The target was the transcriptional activator protein CzcR, from the Parcubacteria group.

Target sequence: MKKKILVIEDDFPLASALKNKLSKEGFSVRVARNGKSGLETFVSYKPDLILLDIVMPIMDGMEMLRLLRLEPSGKEAKVIVLTNLNDAAKTAQAVQRGVRDYLVKSDWKMADLIKKVKEKLK

Starting nanobody (both chains numbered sequentially, without an antibody scheme): QVQLQESGGGLVQAGGSLRLSCTASGRISRLYAMGWFRQAPGKDREFVAAISMIDGSTDNAGSVKGRFTISRDNAKNTVYLQMNSLKPEDTAVYYCAALIRERDSGFELRWYWGQGTQVTVSS

The predicted pose of the binder on its target:
């Protein structure tokens, strides 16, 4: 059974690259371009893992995460946060929402992301 | 192993000041952020303040804005929390946290935590 991944990312080139690479690795992948549509997609798609970009220009990503943790199926949902160097301090707030796994967008190669995703979905 | 060493806690009268420090050491490929959380008896651990070790930008909880100042010394992998105008409700165990990449592989970051230092503000 294919594991389902929801990518919440407003940068179209990055979202497309993530979708394409993860799909080639045998995952089912959907993309949401903001936190509101991400939460709606979470409810309907029921992903096994969320890749959440909190560096989006609106507070939508952190608000999405807060609302996610209020959903019955979202309380324990697995999340990897994608951040950049400029927003490192903001990632501290995600800790209060139970996020343990963080990747810096500028420092990773796609193969390392795939490895982390597979580890998280074991 | 990454270690966080906190210091500077103690007992202080309301209206007083304390300065906390925390130094990150061990196997650190890159240090991205450091910050402080606190946990009062019977309450959940809450965010206090954080600073980027990359560009120095800060993020502070509203409850401490204007009273607490976070600063850094990158050469020492150290963060400071200057706590002024302390109130009894600031009484808590204060935990240092750091967002660190241990390995040169360059893709995983984790928050590491100190053991905590007690701050007690008497009325």
């Amino acid at each position: 059974m294919k594991k389902k991944i929801l990518v919440i990312e407003d940068d179209f080139p990055l979202a497309s690259a993530l979708k394409n690479k993860l799909s080639k690795e045998g995952f089912s992948v959907r993309v949401a371009r903001n936190g509101k549509s991400g939460l709606e997609t979470f409810v309907s798609y029921k992903p096994d893992l969320i890749l959440l970009d909190i560096v989006m220009p609106i507070m939508d990503g952190m608000e999405m995460l807060r609302l996610l943790r209020l959903e019955p199926s979202g309380k324990e949902a697995k999340v990897i946060v994608l951040t950049n160097l400029n927003d490192a301090a903001k990632t501290a707030q995600a800790v209060q929402r139970g996020v343990r796994d963080y990747l810096v967008k500028s420092d990773w190669k796609m193969a390392d992301l795939i490895k982390k995703v597979k580890e998280k979905l074991k | 192993q990454v270690q966080l060493q906190e210091s500077g806690g103690g007992l202080v009268q309301a209206g007083g000041s304390l300065r906390l420090s925390c130094t990150a050491s061990g196997r650190i490929s890159r240090l991205y952020a450091m910050g402080w959380f606190r946990q009062a008896p019977g309450k959940d651990r809450e965010f206090v303040a954080a600073i980027s070790m990359i560009d120095g930008s800060t993020d502070n909880a509203g409850s401490v804005k204007g009273r607490f100042t976070i600063s850094r010394d990158n050469a020492k992998n150290t963060v400071y929390l200057q706590m002024n105008s302390l109130k009894p409700e600031d009484t808590a165990v204060y935990y240092c946290a750091a967002l660190i990449r241990e390995r040169d592989s360059g893709f995983e970051l984790r928050w590491y935590w100190g053991q905590g230092t007690q701050v007690t503000v008497s009325s």

Every structure and binding outcome described here was computed, not measured.

## Variant 1: A50I and G106K

The binder's A50, in CDR2, packed against target A89, while G106 in CDR3 had no steady contact. With A50I and G106K introduced, the predicted verdict for binding was severe impairment. No reliable pose emerged. Isoleucine may have crowded the target helix, although the lysine could also have been responsible.

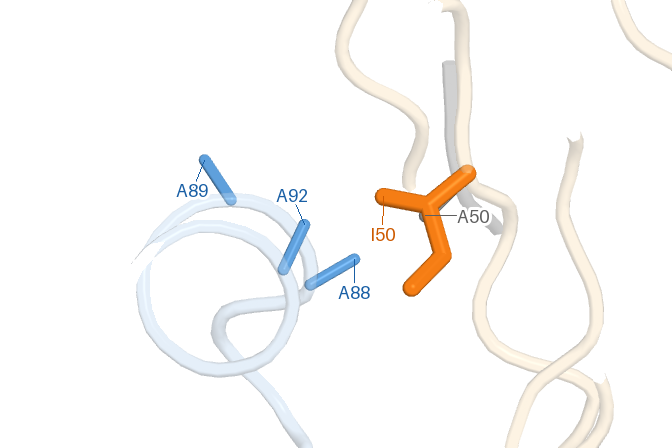
A50I beside target A88, A89 and A92, with the old side chain gray, the new one orange and target residues blue. Dashes in these pictures mark polar contacts in a single prediction; a bond that most other predictions lack is treated as absent in the text.

## Variant 2: S57F

S57 in CDR2 only grazed target N86 and A89. Given S57F, the model expected diminished binding. The complex could not be placed with confidence, perhaps because this edge of the interface had little room for an aromatic ring.

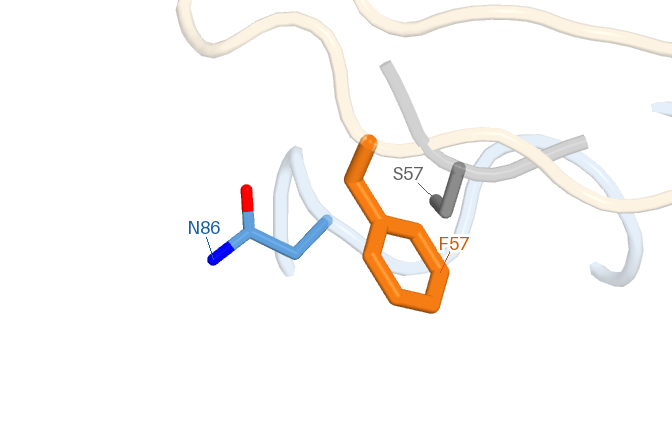
S57F near target N86.

## Variant 3: Y32R and L109E

Y32 in CDR1 packed against target L85 and V104 and hydrogen-bonded to target D107. L109 in CDR3 lay against target Y102 and V104, with a backbone-to-backbone hydrogen bond to Y102. In the Y32R and L109E variant, predicted recognition was far poorer than in the baseline, still the starting design. No dependable pose remained. Both changes brought charge to a largely nonpolar surface, where shedding water was probably costly.

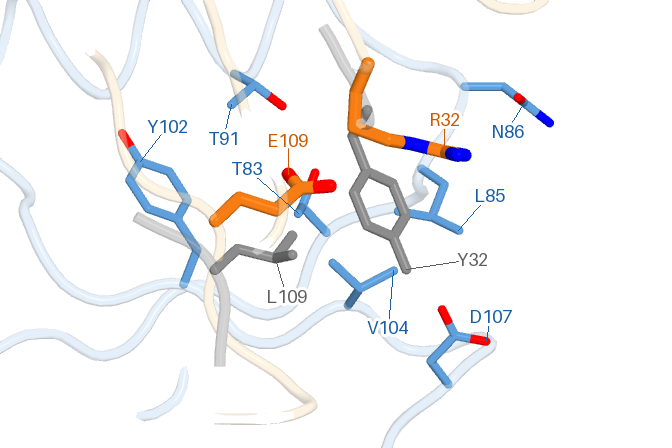
Y32R and L109E with target L85, Y102, V104 and D107.

## Variant 4: A50I and E108F

A50 rested on target A89, and E108 in CDR3 formed a salt bridge with target K116 while lying near the like-charged E119. When A50I and E108F were introduced, the computed verdict was impaired binding. The pose was uncertain. Phenylalanine removed a possible repulsion but also the salt bridge, and its effect could not be separated from that of A50I.

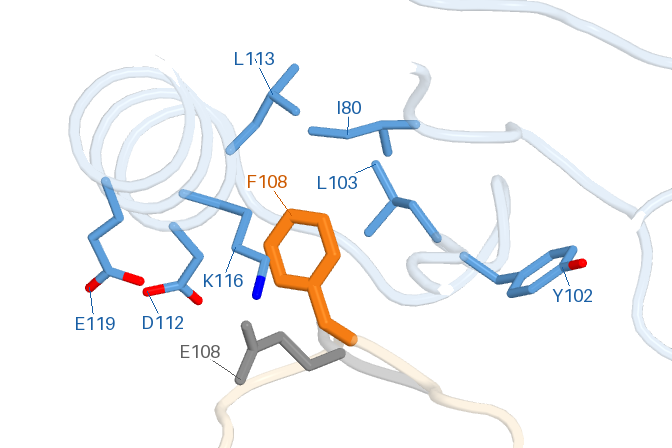
E108F near target L103, K116 and E119.

## Variant 5: S52N and R110K

S52 in CDR2 brushed target L85, A88 and A89, and R110 in CDR3 had no lasting contact. Given S52N and R110K, binding was expected to improve, and this variant became the baseline. N52 hydrogen-bonded to the backbone of target L85, while K110 only skimmed target R100. The longer amide plausibly reached a loop backbone that serine could not, though neither change was tested alone.

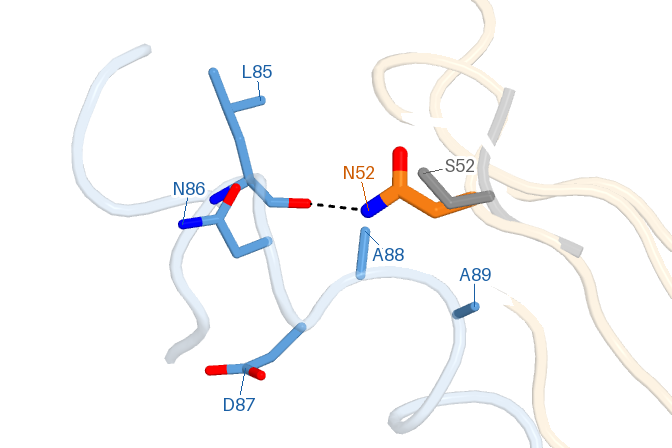
S52N beside target L85, N86, A88 and A89.

## Variant 6: Y32R and F107E

Y32 contacted target L85, V104 and D107, and the binder's F107, in CDR3, packed against target W108 and D112. With Y32R and F107E, modelled recognition fell far below the baseline. No credible pose was found. Two aromatic rings were gone, and the glutamate may have been repelled by target D112.

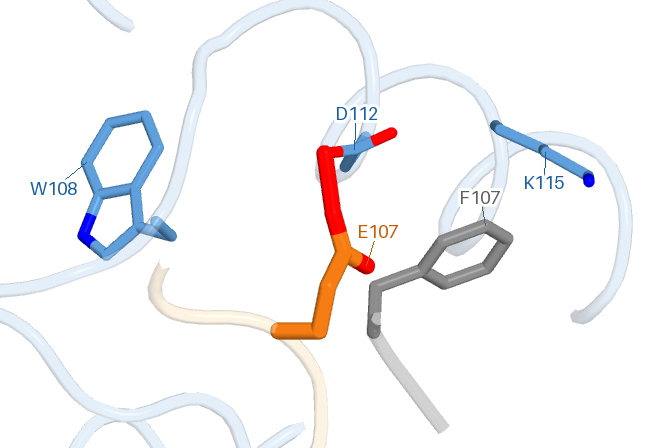
F107E near target W108, D112 and K115.

## Variant 7: L99M and L109Y

In CDR3, L99 packed against target A88 and Y102, and L109 against the target strand at Y102, L103 and V104. Once L99M and L109Y were introduced, the predicted verdict was a large loss of binding. The model settled on no clear pose. Both replacements could make nonpolar contacts, which suggested that shape mattered as well as hydrophobicity.

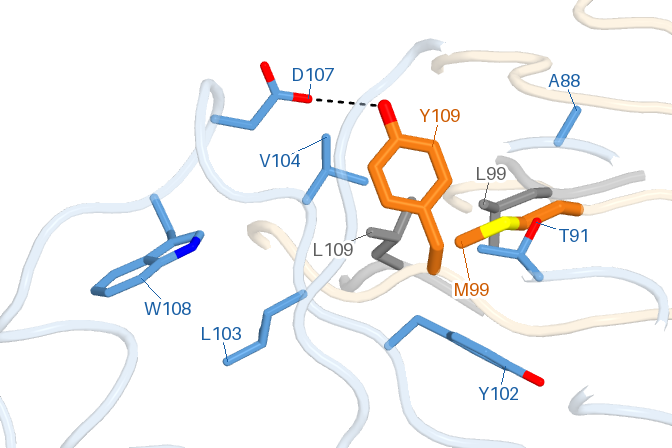
L109Y and L99M with target A88, Y102, L103 and V104.

## Variant 8: R30L and L109T

R30 in CDR1 formed a salt bridge with target D107, and L109 covered the target strand. Given R30L and L109T, the model expected greatly diminished binding. It offered no trustworthy pose. Leucine could not pair with the aspartate, and threonine offered less nonpolar surface to the strand; either loss may have mattered.

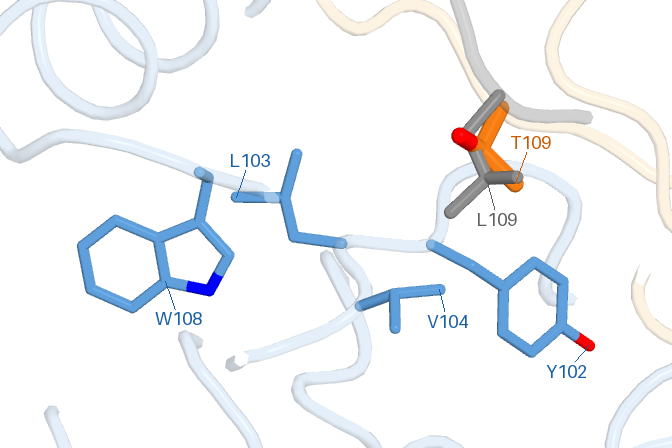
L109T beside target Y102, L103 and V104.

## Variant 9: D59R and L109D

D59 in CDR2 hydrogen-bonded to target Q93, and L109 packed against target Y102 to V104. In the D59R and L109D variant, predicted recognition was much poorer than in the baseline. The binding position was unresolved. Aspartate seemed ill suited to the nonpolar strand, and the long arginine may have disturbed the bond to Q93.

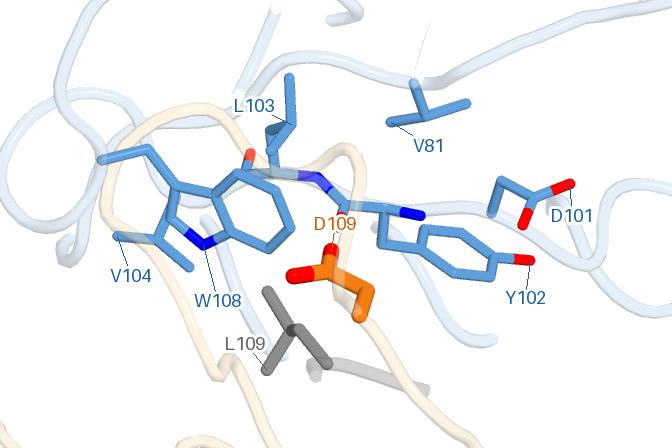
L109D, laid onto the earlier design's pose, near target Y102, L103 and V104.

## Variant 10: I51A and N52S

I51 in CDR2 lightly touched target A89, and N52 bonded to the backbone of target L85. With I51A and N52S introduced, the computed verdict was strong impairment. No firm pose emerged. Restoring serine presumably gave up the hydrogen bond, but the starting design had formed an interface with serine, so I51A may also have weakened the support beneath CDR2.

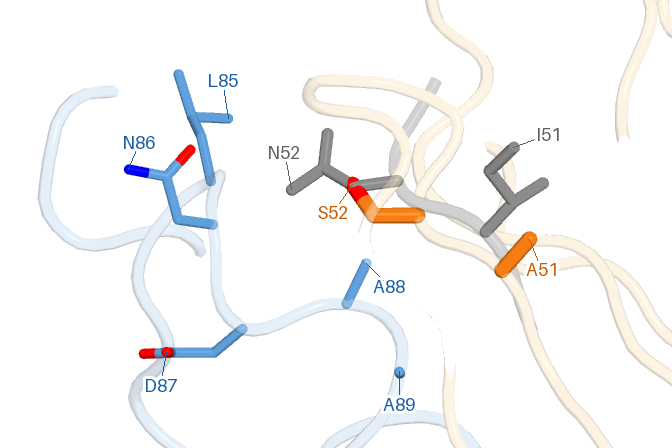
N52S and I51A near target L85, N86 and A89.

## Variant 11: S57A and L109N

S57 sat at the margin of target N86 and A89, and L109 lay on the target strand. Given S57A and L109N, much weaker binding was expected. The pose was again unreliable. Asparagine is close to leucine in size but polar, so poorer nonpolar packing was a likely cause, though S57A could have contributed.

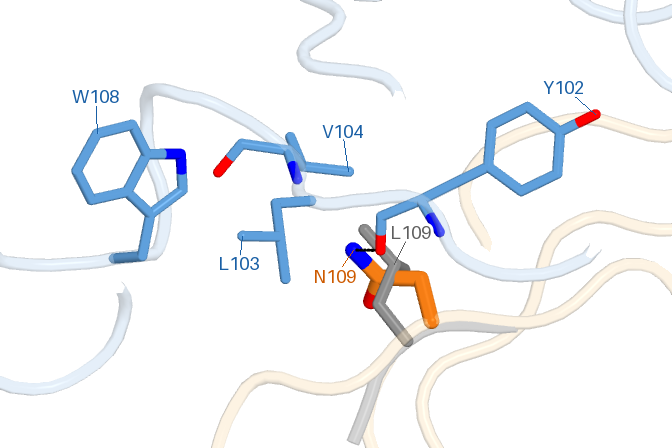
L109N beside target Y102, L103 and V104.

## Variant 12: F107K

The binder's F107 packed against target W108 and D112. In the F107K variant, modelled recognition was poorer than in the baseline. The lysine made no steady contact, despite the nearby aspartate. Together with the earlier glutamate variant, this suggested that the site favored a ring's packing over a charge of either sign.

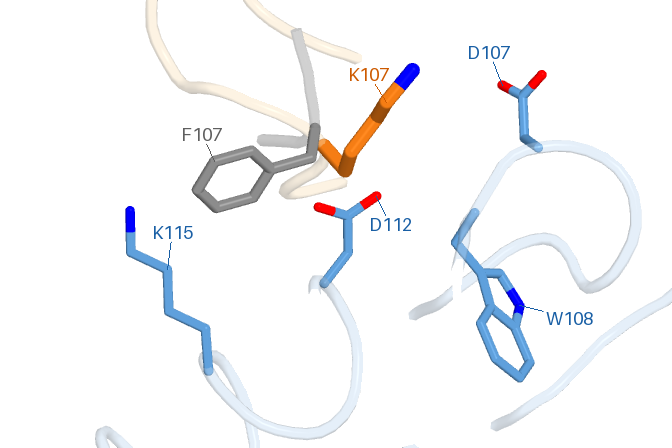
F107K near target D107, W108 and D112.

## Variant 13: N52L and R101Y

N52 bonded to the backbone of target L85, and R101 in CDR3 formed a salt bridge with target D107. When N52L and R101Y were introduced, the predicted verdict was a steep decline in binding. No convincing pose remained. Leucine's side chain cannot hydrogen-bond and tyrosine carries no positive charge, so both polar anchors were probably lost.

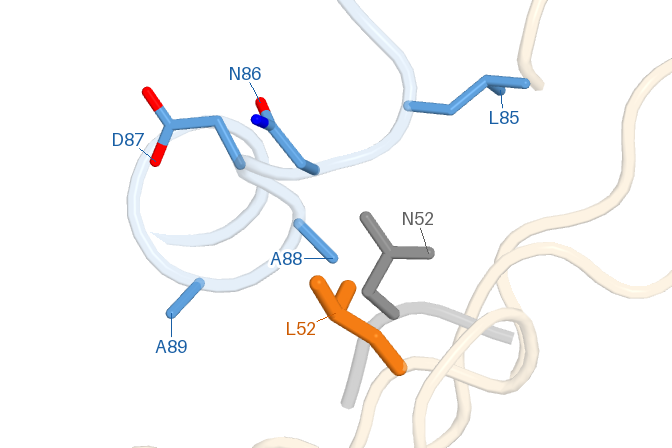
N52L beside target L85, N86 and A88.

## Variant 14: R101F

R101 paired with D107 in a target loop. Given R101F alone, the model expected sharply diminished binding. It could not place the binder reliably. This single change showed that position 101 mattered to the prediction, most likely through its charge pairing.

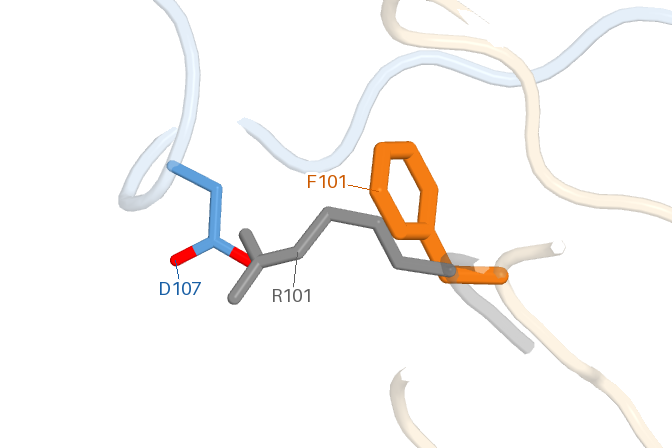
R101F near target D107.

## Variant 15: R101N and W111F

R101 held the salt bridge to target D107. W111 in CDR3 hydrogen-bonded to target T91 and packed against T91, A92, V95 and Y102. In the R101N and W111F variant, predicted recognition was far below the baseline. No secure pose appeared. Losing the arginine's charge might have been enough, so the cost of the smaller ring remained unknown.

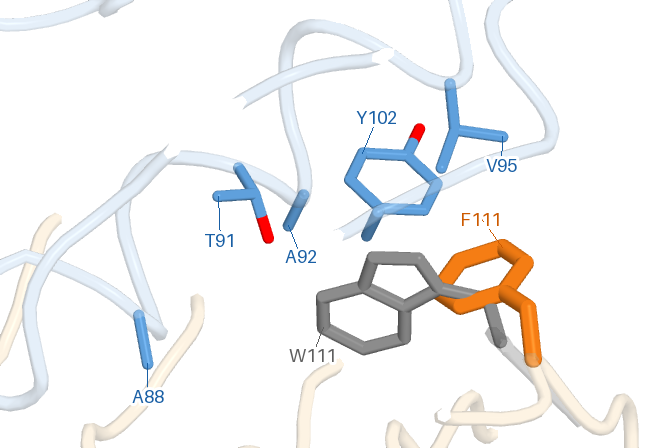
W111F, laid onto the earlier design's pose, with target T91, A92, V95 and Y102.

## Variant 16: L31I

L31 in CDR1 had no steady contact with the target. With L31I introduced, the computed verdict was improved binding, and this became the baseline. I31 made no steady contact either, while Y32 lost its packing on target V104 and L99 lost its packing on target Y102. The contacts did not explain the gain; a shift in CDR1 shape was one possibility.

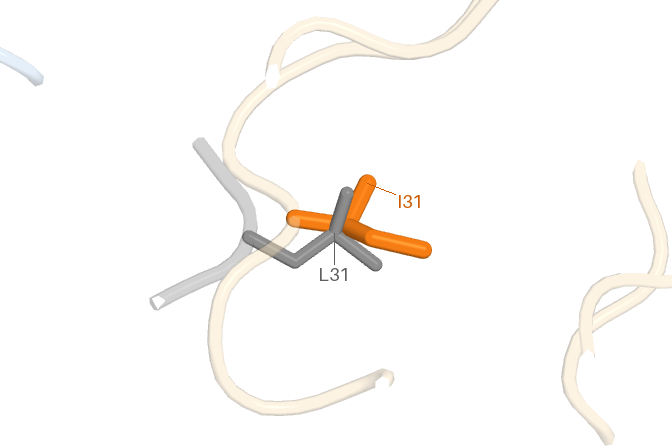
L31I, with no target residue close enough to be drawn.

## Variant 17: Y32L and L109V

Y32 now packed only against target L85. L109 touched target L85, Y102 and V104 and made the backbone bond to Y102. Given Y32L and L109V, far weaker binding was expected. L32 still touched L85, and V109 kept the strand contacts and backbone bond but no longer reached L85. Valine may have been too short, although that small difference hardly explained so large a drop, and Y32L could have shared the responsibility.

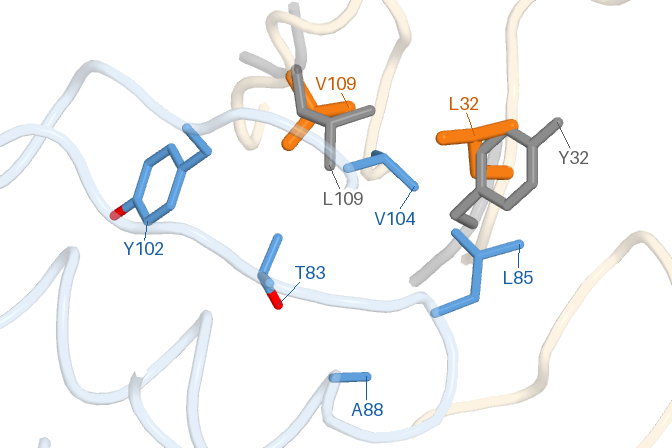
L109V and Y32L with target L85, A88, Y102 and V104.

## Variant 18: Y32V and I100A

Y32 rested on target L85, and I100 in CDR3 had no lasting contact. In the Y32V and I100A variant, predicted recognition improved over the baseline, and both changes were kept. V32 packed against target L85 and A88, A100 stayed clear of the target, and W111 lost its hydrogen bond to target T91. The compact valine may have fitted more closely where the target loop meets the helix, but I100A could equally have helped by reshaping CDR3.

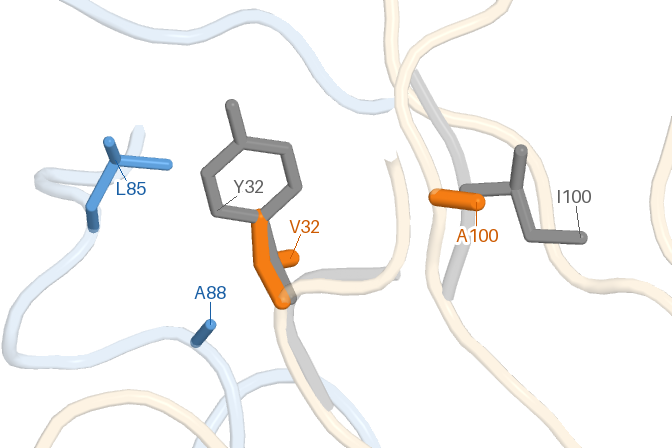
Y32V and I100A near target L85 and A88.

## The final design and the target's preferences

The best design carried L31I, Y32V, S52N, I100A and R110K. It had a confidently modelled interface and was predicted to bind far better than the starting nanobody.

Final sequence: QVQLQESGGGLVQAGGSLRLSCTASGRISRIVAMGWFRQAPGKDREFVAAINMIDGSTDNAGSVKGRFTISRDNAKNTVYLQMNSLKPEDTAVYYCAALARERDSGFELKWYWGQGTQVTVSS

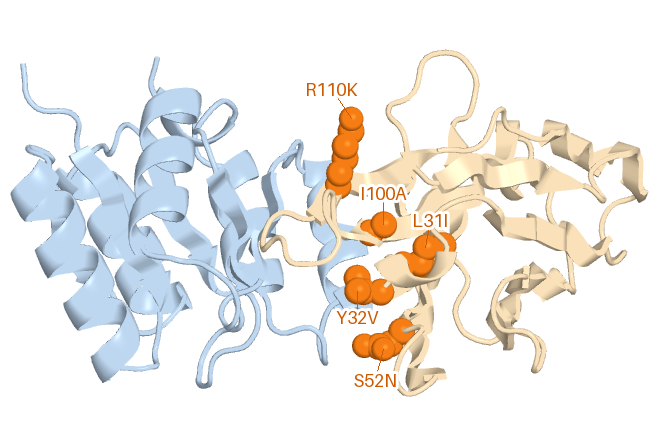
The final complex, with the target pale blue, the binder pale orange and the side chains that differ from the start as orange spheres.

The predictions favored nonpolar packing along the target's Y102 to V104 strand. Binder L109 lay there and paired its backbone with Y102. Every variant replacing it fared far worse, although each also carried a second change. The aromatic F107 extended this patch toward target W108 and L113.

On the target helix, binder A33, A50 and L99 covered A88 and A89, while F37, F47, W111 and W113 covered A92 and V95. Several of these were never varied, so their roles were inferred from contacts alone. Beside target L85, the favored design had a compact valine at position 32.

The favored polar contacts were specific: a positive R101 for target D107, an amide at 52 for the backbone of target L85 and N86, D59 for target Q93 and E108 for target K116. Of these, only R101 was tested by a single change.

The predictions argued most directly against removing the charge at 101, replacing the ring at 107 with a charge, or placing a bulky ring at 57. With less certainty, they also disfavored extra bulk at 50, arginine at 32, and any of the tested substitutes for leucine at 109.